Interviewer: What surface does this nanobody cover on its target, a DUF1934 domain-containing protein from Bacillota?

Designer: A set of strands and adjoining loops, with hydrophobic side chains among polar and charged ones. All structures and binding outcomes here are computed, not measured.

Interviewer: The target sequence is: MKEDVSVRVCGVQRCPGAEEDVSELVCEGVFKHTADGWLLAYEEPSEAGTVKTLLRFADSRVTLTRRGAVRSEMTFAAGECHTIFYELPLGRLTMELHTDSVCASFDGACGTLELCYRLTVRDETVSENRLAVTLAPR

The starting binder, numbered sequentially rather than by an antibody scheme, is: QVQLVESGGGLVQAGGSLRLSCAASGSLEGLHVVGWYRQAPGKERELVAAIFLDLGLRYYADSVKGRFTISRDNAKNTVYLQMNSLKPEDTAVYYCAAYDEENKTWYWGQGTQVTVSS

In silico complex, binder last:
Amino acid sequence: MKEDVSVRVCGVQRCPGAEEDVSELVCEGVFKHTADGWLLAYEEPSEAGTVKTLLRFADSRVTLTRRGAVRSEMTFAAGECHTIFYELPLGRLTMELHTDSVCASFDGACGTLELCYRLTVRDETVSENRLAVTLAPR
Amino acid sequence: QVQLVESGGGLVQAGGSLRLSCAASGSLEGLHVVGWYRQAPGKERELVAAIFLDLGLRYYADSVKGRFTISRDNAKNTVYLQMNSLKPEDTAVYYCAAYDEENKTWYWGQGTQVTVSS
């Protein structure tokens, strides 16, 4: 069942030797239950233009896909490590995304999702991250 | 068309500080990475610091961690590199770069010289 929702996205990032960086977005989105989970789609503005974001939950996994002004795909599953590649002028940079936890609680189109994860380069942590998403019916 | 313009380079004694600026004069659609590279005489160009926009992540080369800070001005399309505790081995031409994911290409500035004397 597809429903219009109010979406609050809060991101917290801590890098070694730096103060905590907090970002917030409040926007409108579309939420749908699926046979094995759910989908959430929303748009966010950025300096480079509009970014369309899709969150898919299935099989205890969250996939975050971004298209438009920014392109990315990240997979989150507790205890798993997923590789991200960046093609830089002087070679490929490889990052590893380590998911510490995935916590989701939804009742209809109301609920929360929390992702806690770390990014590493050459086995060194470059950031610790928390993403929290809150939904409510519009 | 995008142009990147660096400023803030110069001569400084070891232990000193400099702040580099990089201003973009056009729209950069599809940005993924914005950052600073450097090239010392006789060496290959290397990454110094970057902002990965899709991750919101600031990344630093091992040789500059704890001494250099990359930042971005929210109101302007400008990226900064604050360089503290400078060492003679930091002497290089510093380049601002931005990645256009749609065209799979990098935009580069012309570079600014940083010279650190003993």
């Amino acid at each position: 069942m597809k429903e219009d929702v109010s979406v609050r996205v809060c991101g917290v990032q801590r890098c070694p030797g730096a103060e905590e960086d907090v970002s917030e977005l409040v926007c409108e989105g579309v939420f749908k239950h699926t046979a094995d989970g759910w989908l959430l789609a929303y748009e966010e503005p950025s300096e480079a233009g509009t970014v369309k974001t899709l969150l898919r939950f299935a099989d205890s996994r969250v996939t975050l896909t971004r298209r438009g002004a920014v392109r990315s795909e990240m997979t989150f599953a507790a205890g798993e490590c997923h590789t991200i590649f960046y093609e830089l002028p002087l070679g490929r940079l490889t990052m590893e995304l380590h998911t510490d936890s995935v916590c989701a609680s939804f009742d209809g189109a109301c609920g929360t999702l929390e992702l806690c994860y770390r990014l590493t380069v050459r086995d060194e942590t470059v950031s610790e991250n928390r993403l929290a998403v809150t939904l409510a019916p519009r | 068309q995008v142009q990147l313009v660096e400023s803030g380079g110069g001569l400084v004694q070891a232990g000193g500080s400099l702040r580099l600026s990089c201003a973009a004069s056009g729209s950069l659609e599809g940005l993924h990475v914005v950052g600073w590279y450097r090239q010392a005489p006789g060496k290959e160009r290397e990454l110094v610091a970057a902002i990965f926009l899709d991750l919101g992540l600031r990344y630093y080369a091992d040789s500059v961690k704890g001494r250099f800070t990359i930042s971005r001005d929210n109101a302007k399309n400008t990226v900064y590199l604050q360089m503290n505790s400078l060492k003679p081995e930091d002497t290089a031409v510093y380049y601002c770069a931005a990645y256009d994911e749609e065209n799979k290409t990098w935009y580069w500035g012309q570079g600014t010289q940083v010279t650190v004397s003993s």

What is the expected outcome of D54N with Y59W?

Designer: Probably diminished binding. In the starting CDR2, Asp54 hydrogen-bonds to target Tyr86 and Tyr59 to target Arg122. Either edit could disturb those bonds, but the variant has no reliable pose to inspect.

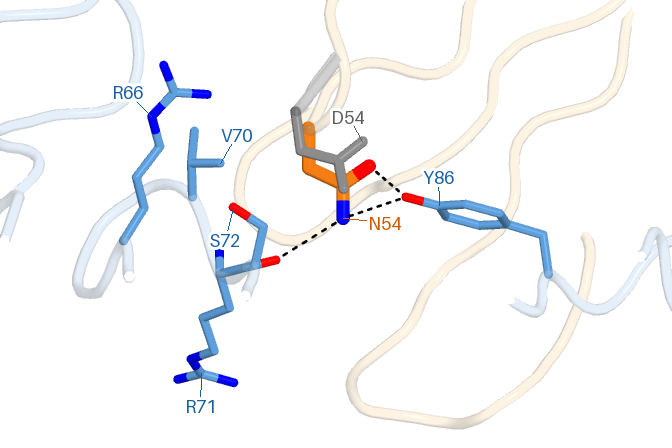
D54N near target Arg66, Ser72 and Tyr86, with the old side chain gray, the new one orange and target residues blue. In every panel, a dashed line is a polar contact in that particular model; the text counts only contacts that most of the models share.

Interviewer: Is Y59F with Y99K an improvement or a regression?

Designer: Neither; it is predicted on par. Lacking the hydroxyl, Phe59 loses the bond to target Arg122 and only grazes target Val121 and Val126. In CDR3, Lys99 brushes target Glu87, as tyrosine does.

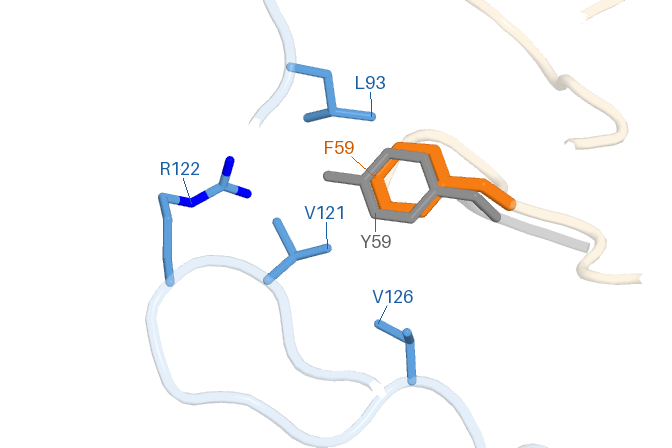
Y59F beside target Val121, Arg122 and Val126.

Interviewer: What happens when the binder carries G30D and G56F?

Designer: Predicted binding stays level. CDR1 position 30 loses its backbone hydrogen bond to target Ala69, while Phe56 in CDR2 keeps glycine's backbone bond to target Gln13 despite the added bulk.

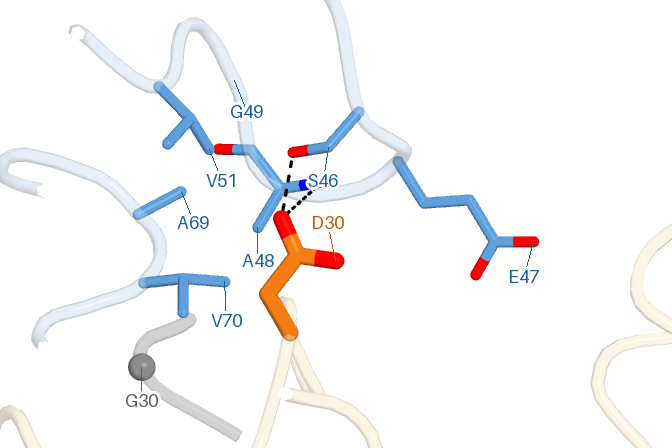
G30D near target Ala48, Ala69 and Val70, with the old binder laid onto the new pose.

Interviewer: Does G30V with F52R compromise binding?

Designer: Yes, in the prediction. Phe52 in CDR2 normally rests against target Tyr86, Leu93 and Met95, a greasy patch that probably suits a charge poorly. The new pose is uncertain, though, and G30V may contribute.

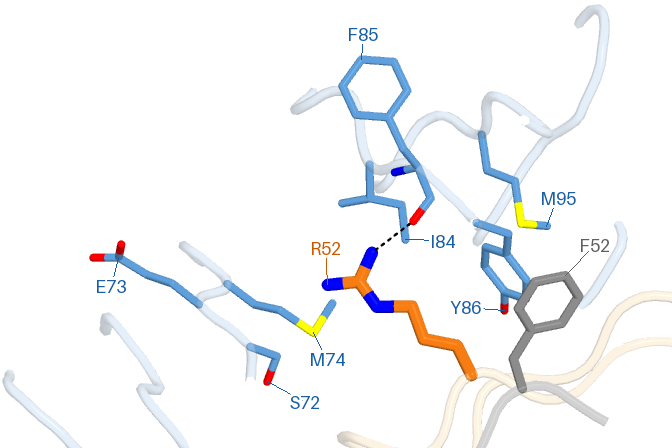
F52R near target Met74, Tyr86 and Met95.

Interviewer: Is the variant with E29D and L57K the better binder?

Designer: No, it is predicted far worse. Beforehand, Glu29 in CDR1 only skims target Ala48, whereas Leu57 in CDR2 lies against target Met95 and Val126. That makes lysine's charge the likelier cause, though no dependable pose confirms it.

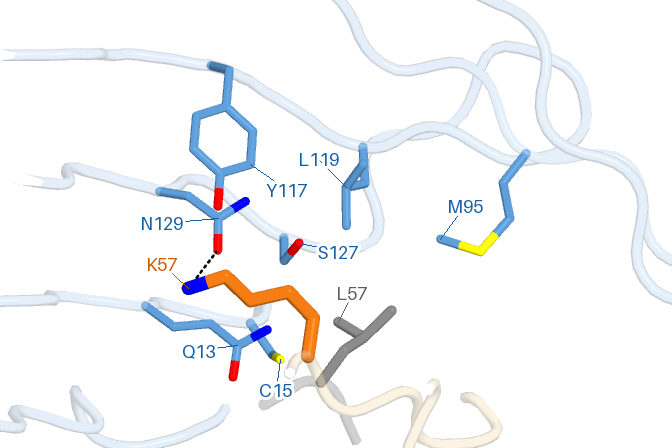
L57K near target Gln13, Met95 and Leu119.

Interviewer: Does F52N with Y99L enhance binding?

Designer: No, it reduces predicted binding. A small, polar asparagine probably cannot replace the Phe52 ring against the target's hydrophobic patch, but the pose is unresolved and Y99L may share responsibility.

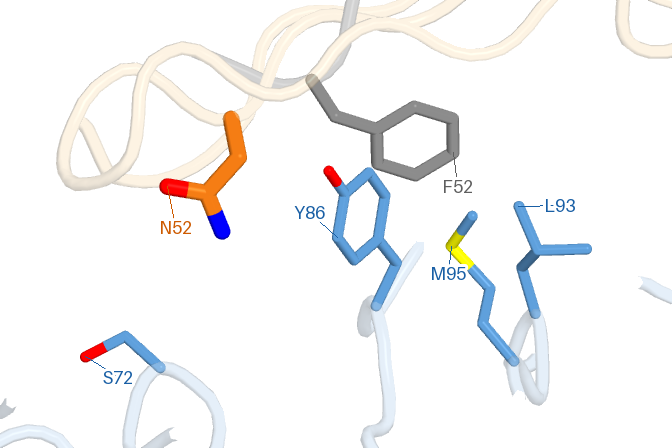
F52N beside target Tyr86, Leu93 and Met95.

Interviewer: What is expected from L31F with Y99K?

Designer: Probably unchanged binding. CDR1 position 31 gives up faint contacts with target Ala69 and Val70, while Lys99 gains a hydrogen bond to the backbone of target Glu87, with no net benefit.

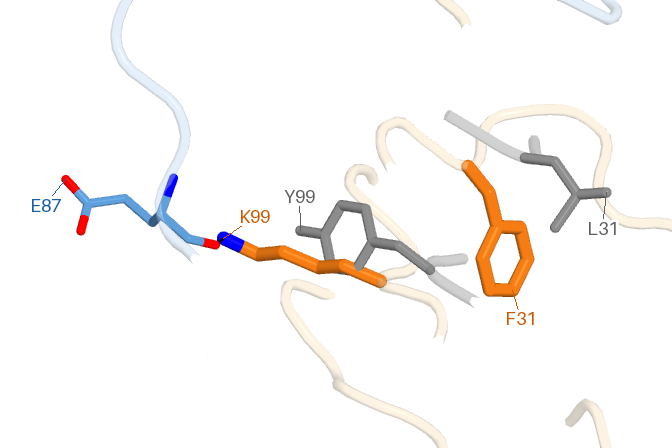
L31F and Y99K, with target Glu87.

Interviewer: Is H32Y with F52Y a step forward or back?

Designer: A large predicted step back. In the starting design, His32 in CDR1 bonds to the backbone of target Arg71. A bigger ring there, or a hydroxyl in the greasy surroundings of Phe52, may fit badly; the variant cannot be placed confidently.

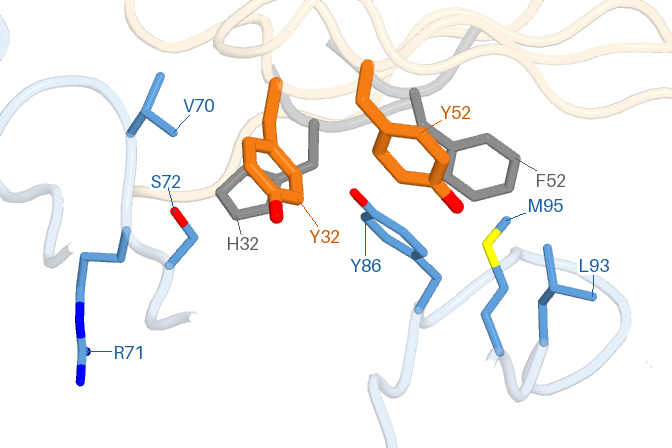
F52Y and H32Y near target Arg71, Tyr86 and Met95.

Interviewer: What happens with F52Y and D54Y together?

Designer: Modelled binding deteriorates sharply. The compact Asp54, which sits against target Ser72 and Tyr86, becomes a bulky ring, and no trustworthy pose emerges. F52Y is again suspect, but neither pairing isolates it.

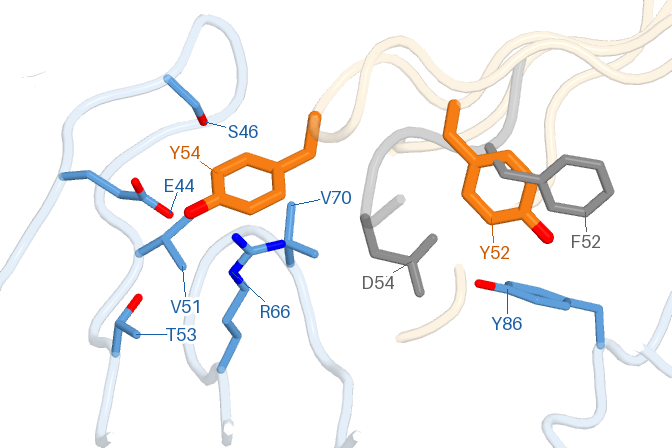
D54Y and F52Y near target Arg66, Val70 and Tyr86, with the variant laid onto the earlier design's pose.

Interviewer: Tell me if L31F with H32L compromises binding.

Designer: No, predicted binding is intact. Position 32 trades its bond to target Arg71 for packing against target Tyr86, which may compensate. Phe31 only grazes target Val70.

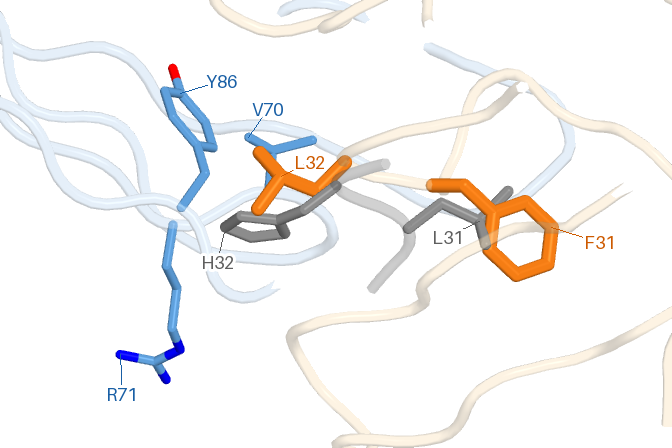
H32L and L31F beside target Val70, Arg71 and Tyr86.

Interviewer: Does E29A with G56N make the better binder?

Designer: Yes, it is predicted better and becomes the best design so far. Ala29 skims target Ala48 as glutamate does. Asn56 keeps the backbone bond to target Gln13 and adds a hydrogen bond to target Asp21. That may help, though the edits' effects cannot be separated.

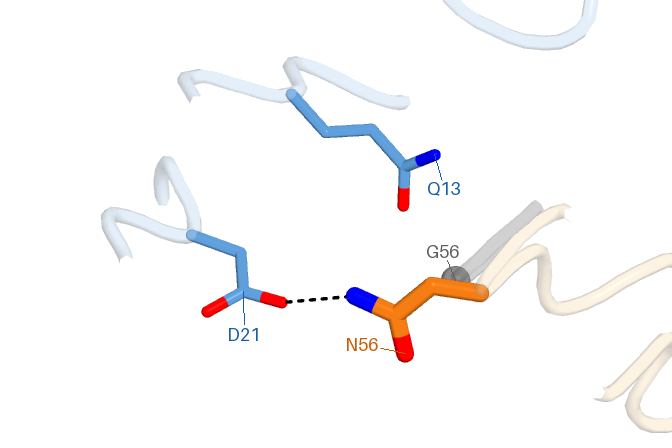
G56N beside target Gln13 and Asp21.

Interviewer: On that background, does L55G enhance binding?

Designer: No, computed binding falls. Leu55 in CDR2 nestles against target Tyr86, Met95 and Leu119, and glycine has no side chain to fill that space. Binder positions 55 and 56 also lose their backbone bonds to target Gln13, suggesting a looser loop.

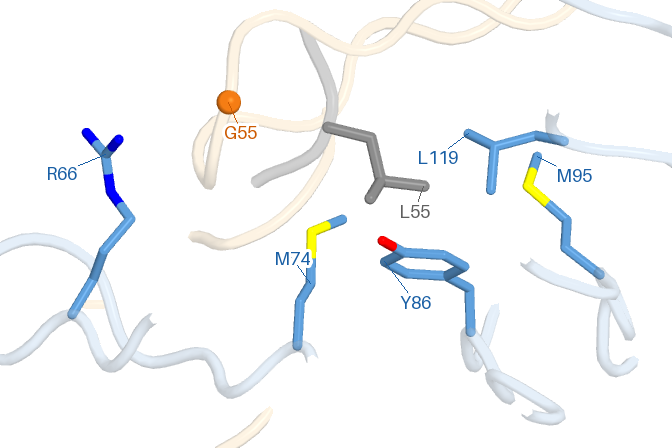
L55G near target Tyr86, Met95 and Leu119.

Interviewer: What is the expected outcome of Y99Q with T105K?

Designer: Greatly improved predicted binding, so both edits carry forward. Neither CDR3 position has a steady target contact beforehand. Afterwards, Gln99 merely brushes target Glu87 and Lys105 still has none, so the contacts do not explain a gain this large.

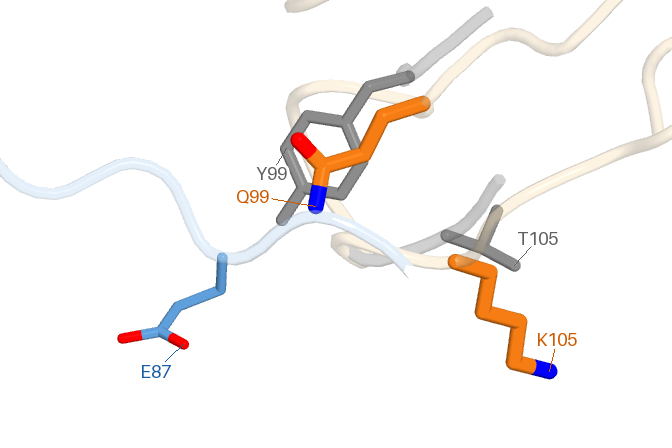
Y99Q and T105K, with target Glu87.

Interviewer: Is H32K an improvement or a regression over the best design so far?

Designer: Neither; it is modelled on par and is not kept. His32 by now leans on target Tyr86, and lysine does likewise, plausibly through its hydrocarbon stem.

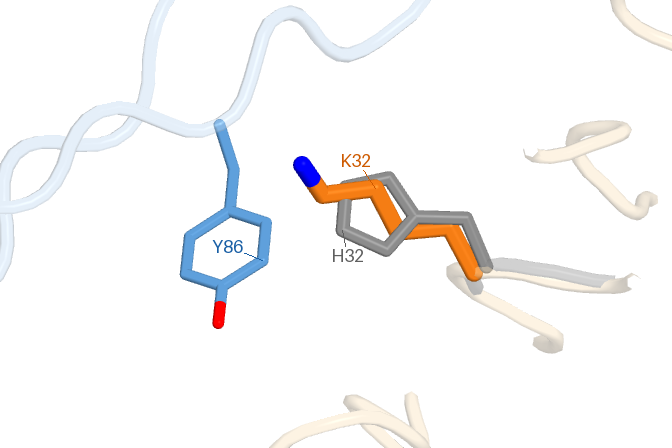
H32K beside target Tyr86.

Interviewer: What happens when the binder carries L57I?

Designer: Binding is expected to stay level, and leucine remains. Isoleucine preserves the contacts with target Met95 and Val126 and reaches target Leu119, while neighboring contacts shift. Either hydrophobic shape seems acceptable.

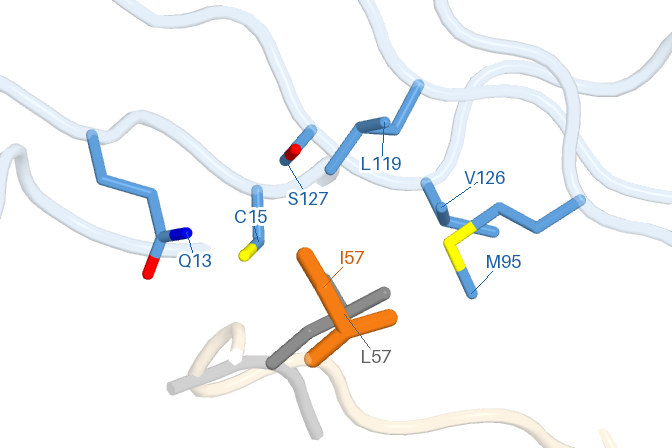
L57I beside target Met95, Leu119 and Val126.

Interviewer: Does R58P compromise binding?

Designer: It doesn't; it strengthens predicted binding and is kept. Arg58 forms a salt bridge with target Asp21 in the starting design but has no steady partner by this stage. Proline settles against target Cys15 and may also stiffen CDR2.

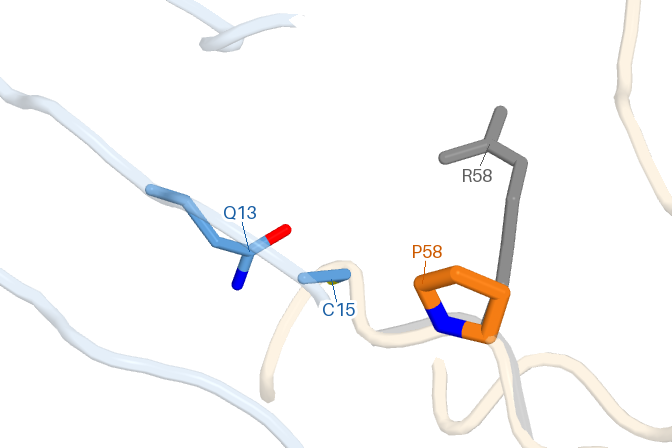
R58P beside target Gln13 and Cys15.

Interviewer: Is the N56T variant the better binder?

Designer: No, it is predicted far worse. Both residues make the backbone bond to target Gln13, and the bond to target Asp21 is already absent, so the contacts leave this unexplained. Threonine branches close to the backbone and may strain a loop shape that glycine, phenylalanine and asparagine allow.

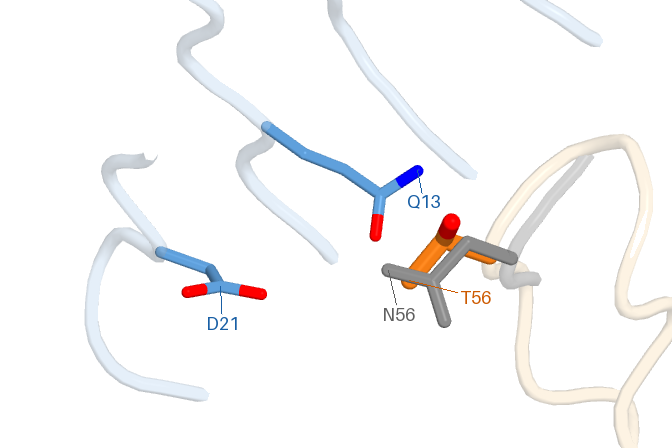
N56T beside target Gln13 and Asp21.

Interviewer: Does Q99L enhance binding?

Designer: No, it reduces modelled binding. The light touch on target Glu87 disappears, and binder Glu101 no longer rests against target Arg71. Glutamine may help position CDR3 in a way leucine cannot.

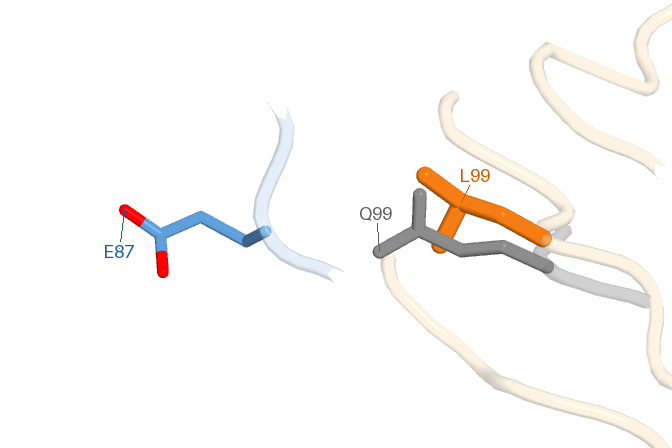
Q99L, with target Glu87.

Interviewer: Which design is best overall?

Designer: The one carrying E29A, G56N, R58P, Y99Q and T105K. It is predicted to bind far better than the start, with a confidently modelled interface.

Its sequence is: QVQLVESGGGLVQAGGSLRLSCAASGSLAGLHVVGWYRQAPGKERELVAAIFLDLNLPYYADSVKGRFTISRDNAKNTVYLQMNSLKPEDTAVYYCAAQDEENKKWYWGQGTQVTVSS

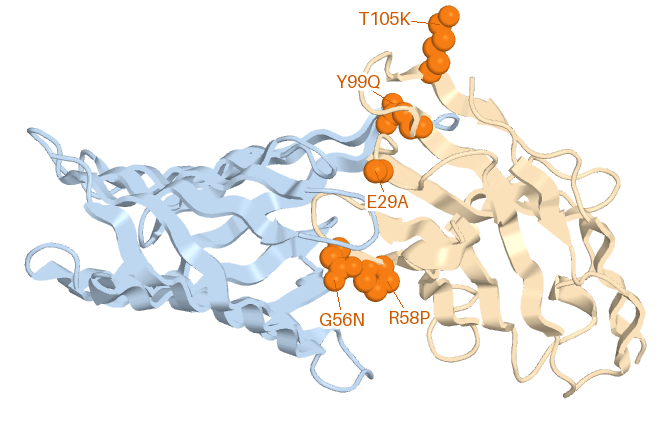
The whole final complex, with the target pale blue, the binder pale orange and side chains that differ from the start as orange spheres.

Interviewer: So what does this target want from a binder?

Designer: The predictions favor a largely hydrophobic CDR2, with Phe52, Leu55 and leucine or isoleucine at 57 covering target Tyr86, Leu93, Met95 and Val126. Binder Asp54 hydrogen-bonds to that tyrosine, and the loop's backbone holds target Gln13. Binder Tyr37, Trp106 and Trp108 cover target Leu88 through Leu90, though no edit tests them.

Single edits support leucine at binder position 55, asparagine over threonine at 56, proline over arginine at 58 and glutamine over leucine at 99. Ala29 and Lys105 are favored only as members of pairs, while positions 30 to 32 tolerate several changes.

The predictions argue against stripping the side chain from binder position 55 or putting threonine at 56. With less certainty, because those edits come in pairs, they also discourage replacing Asp54 and bringing charge or polar groups to positions 52 and 57, which face the target's hydrophobic patch.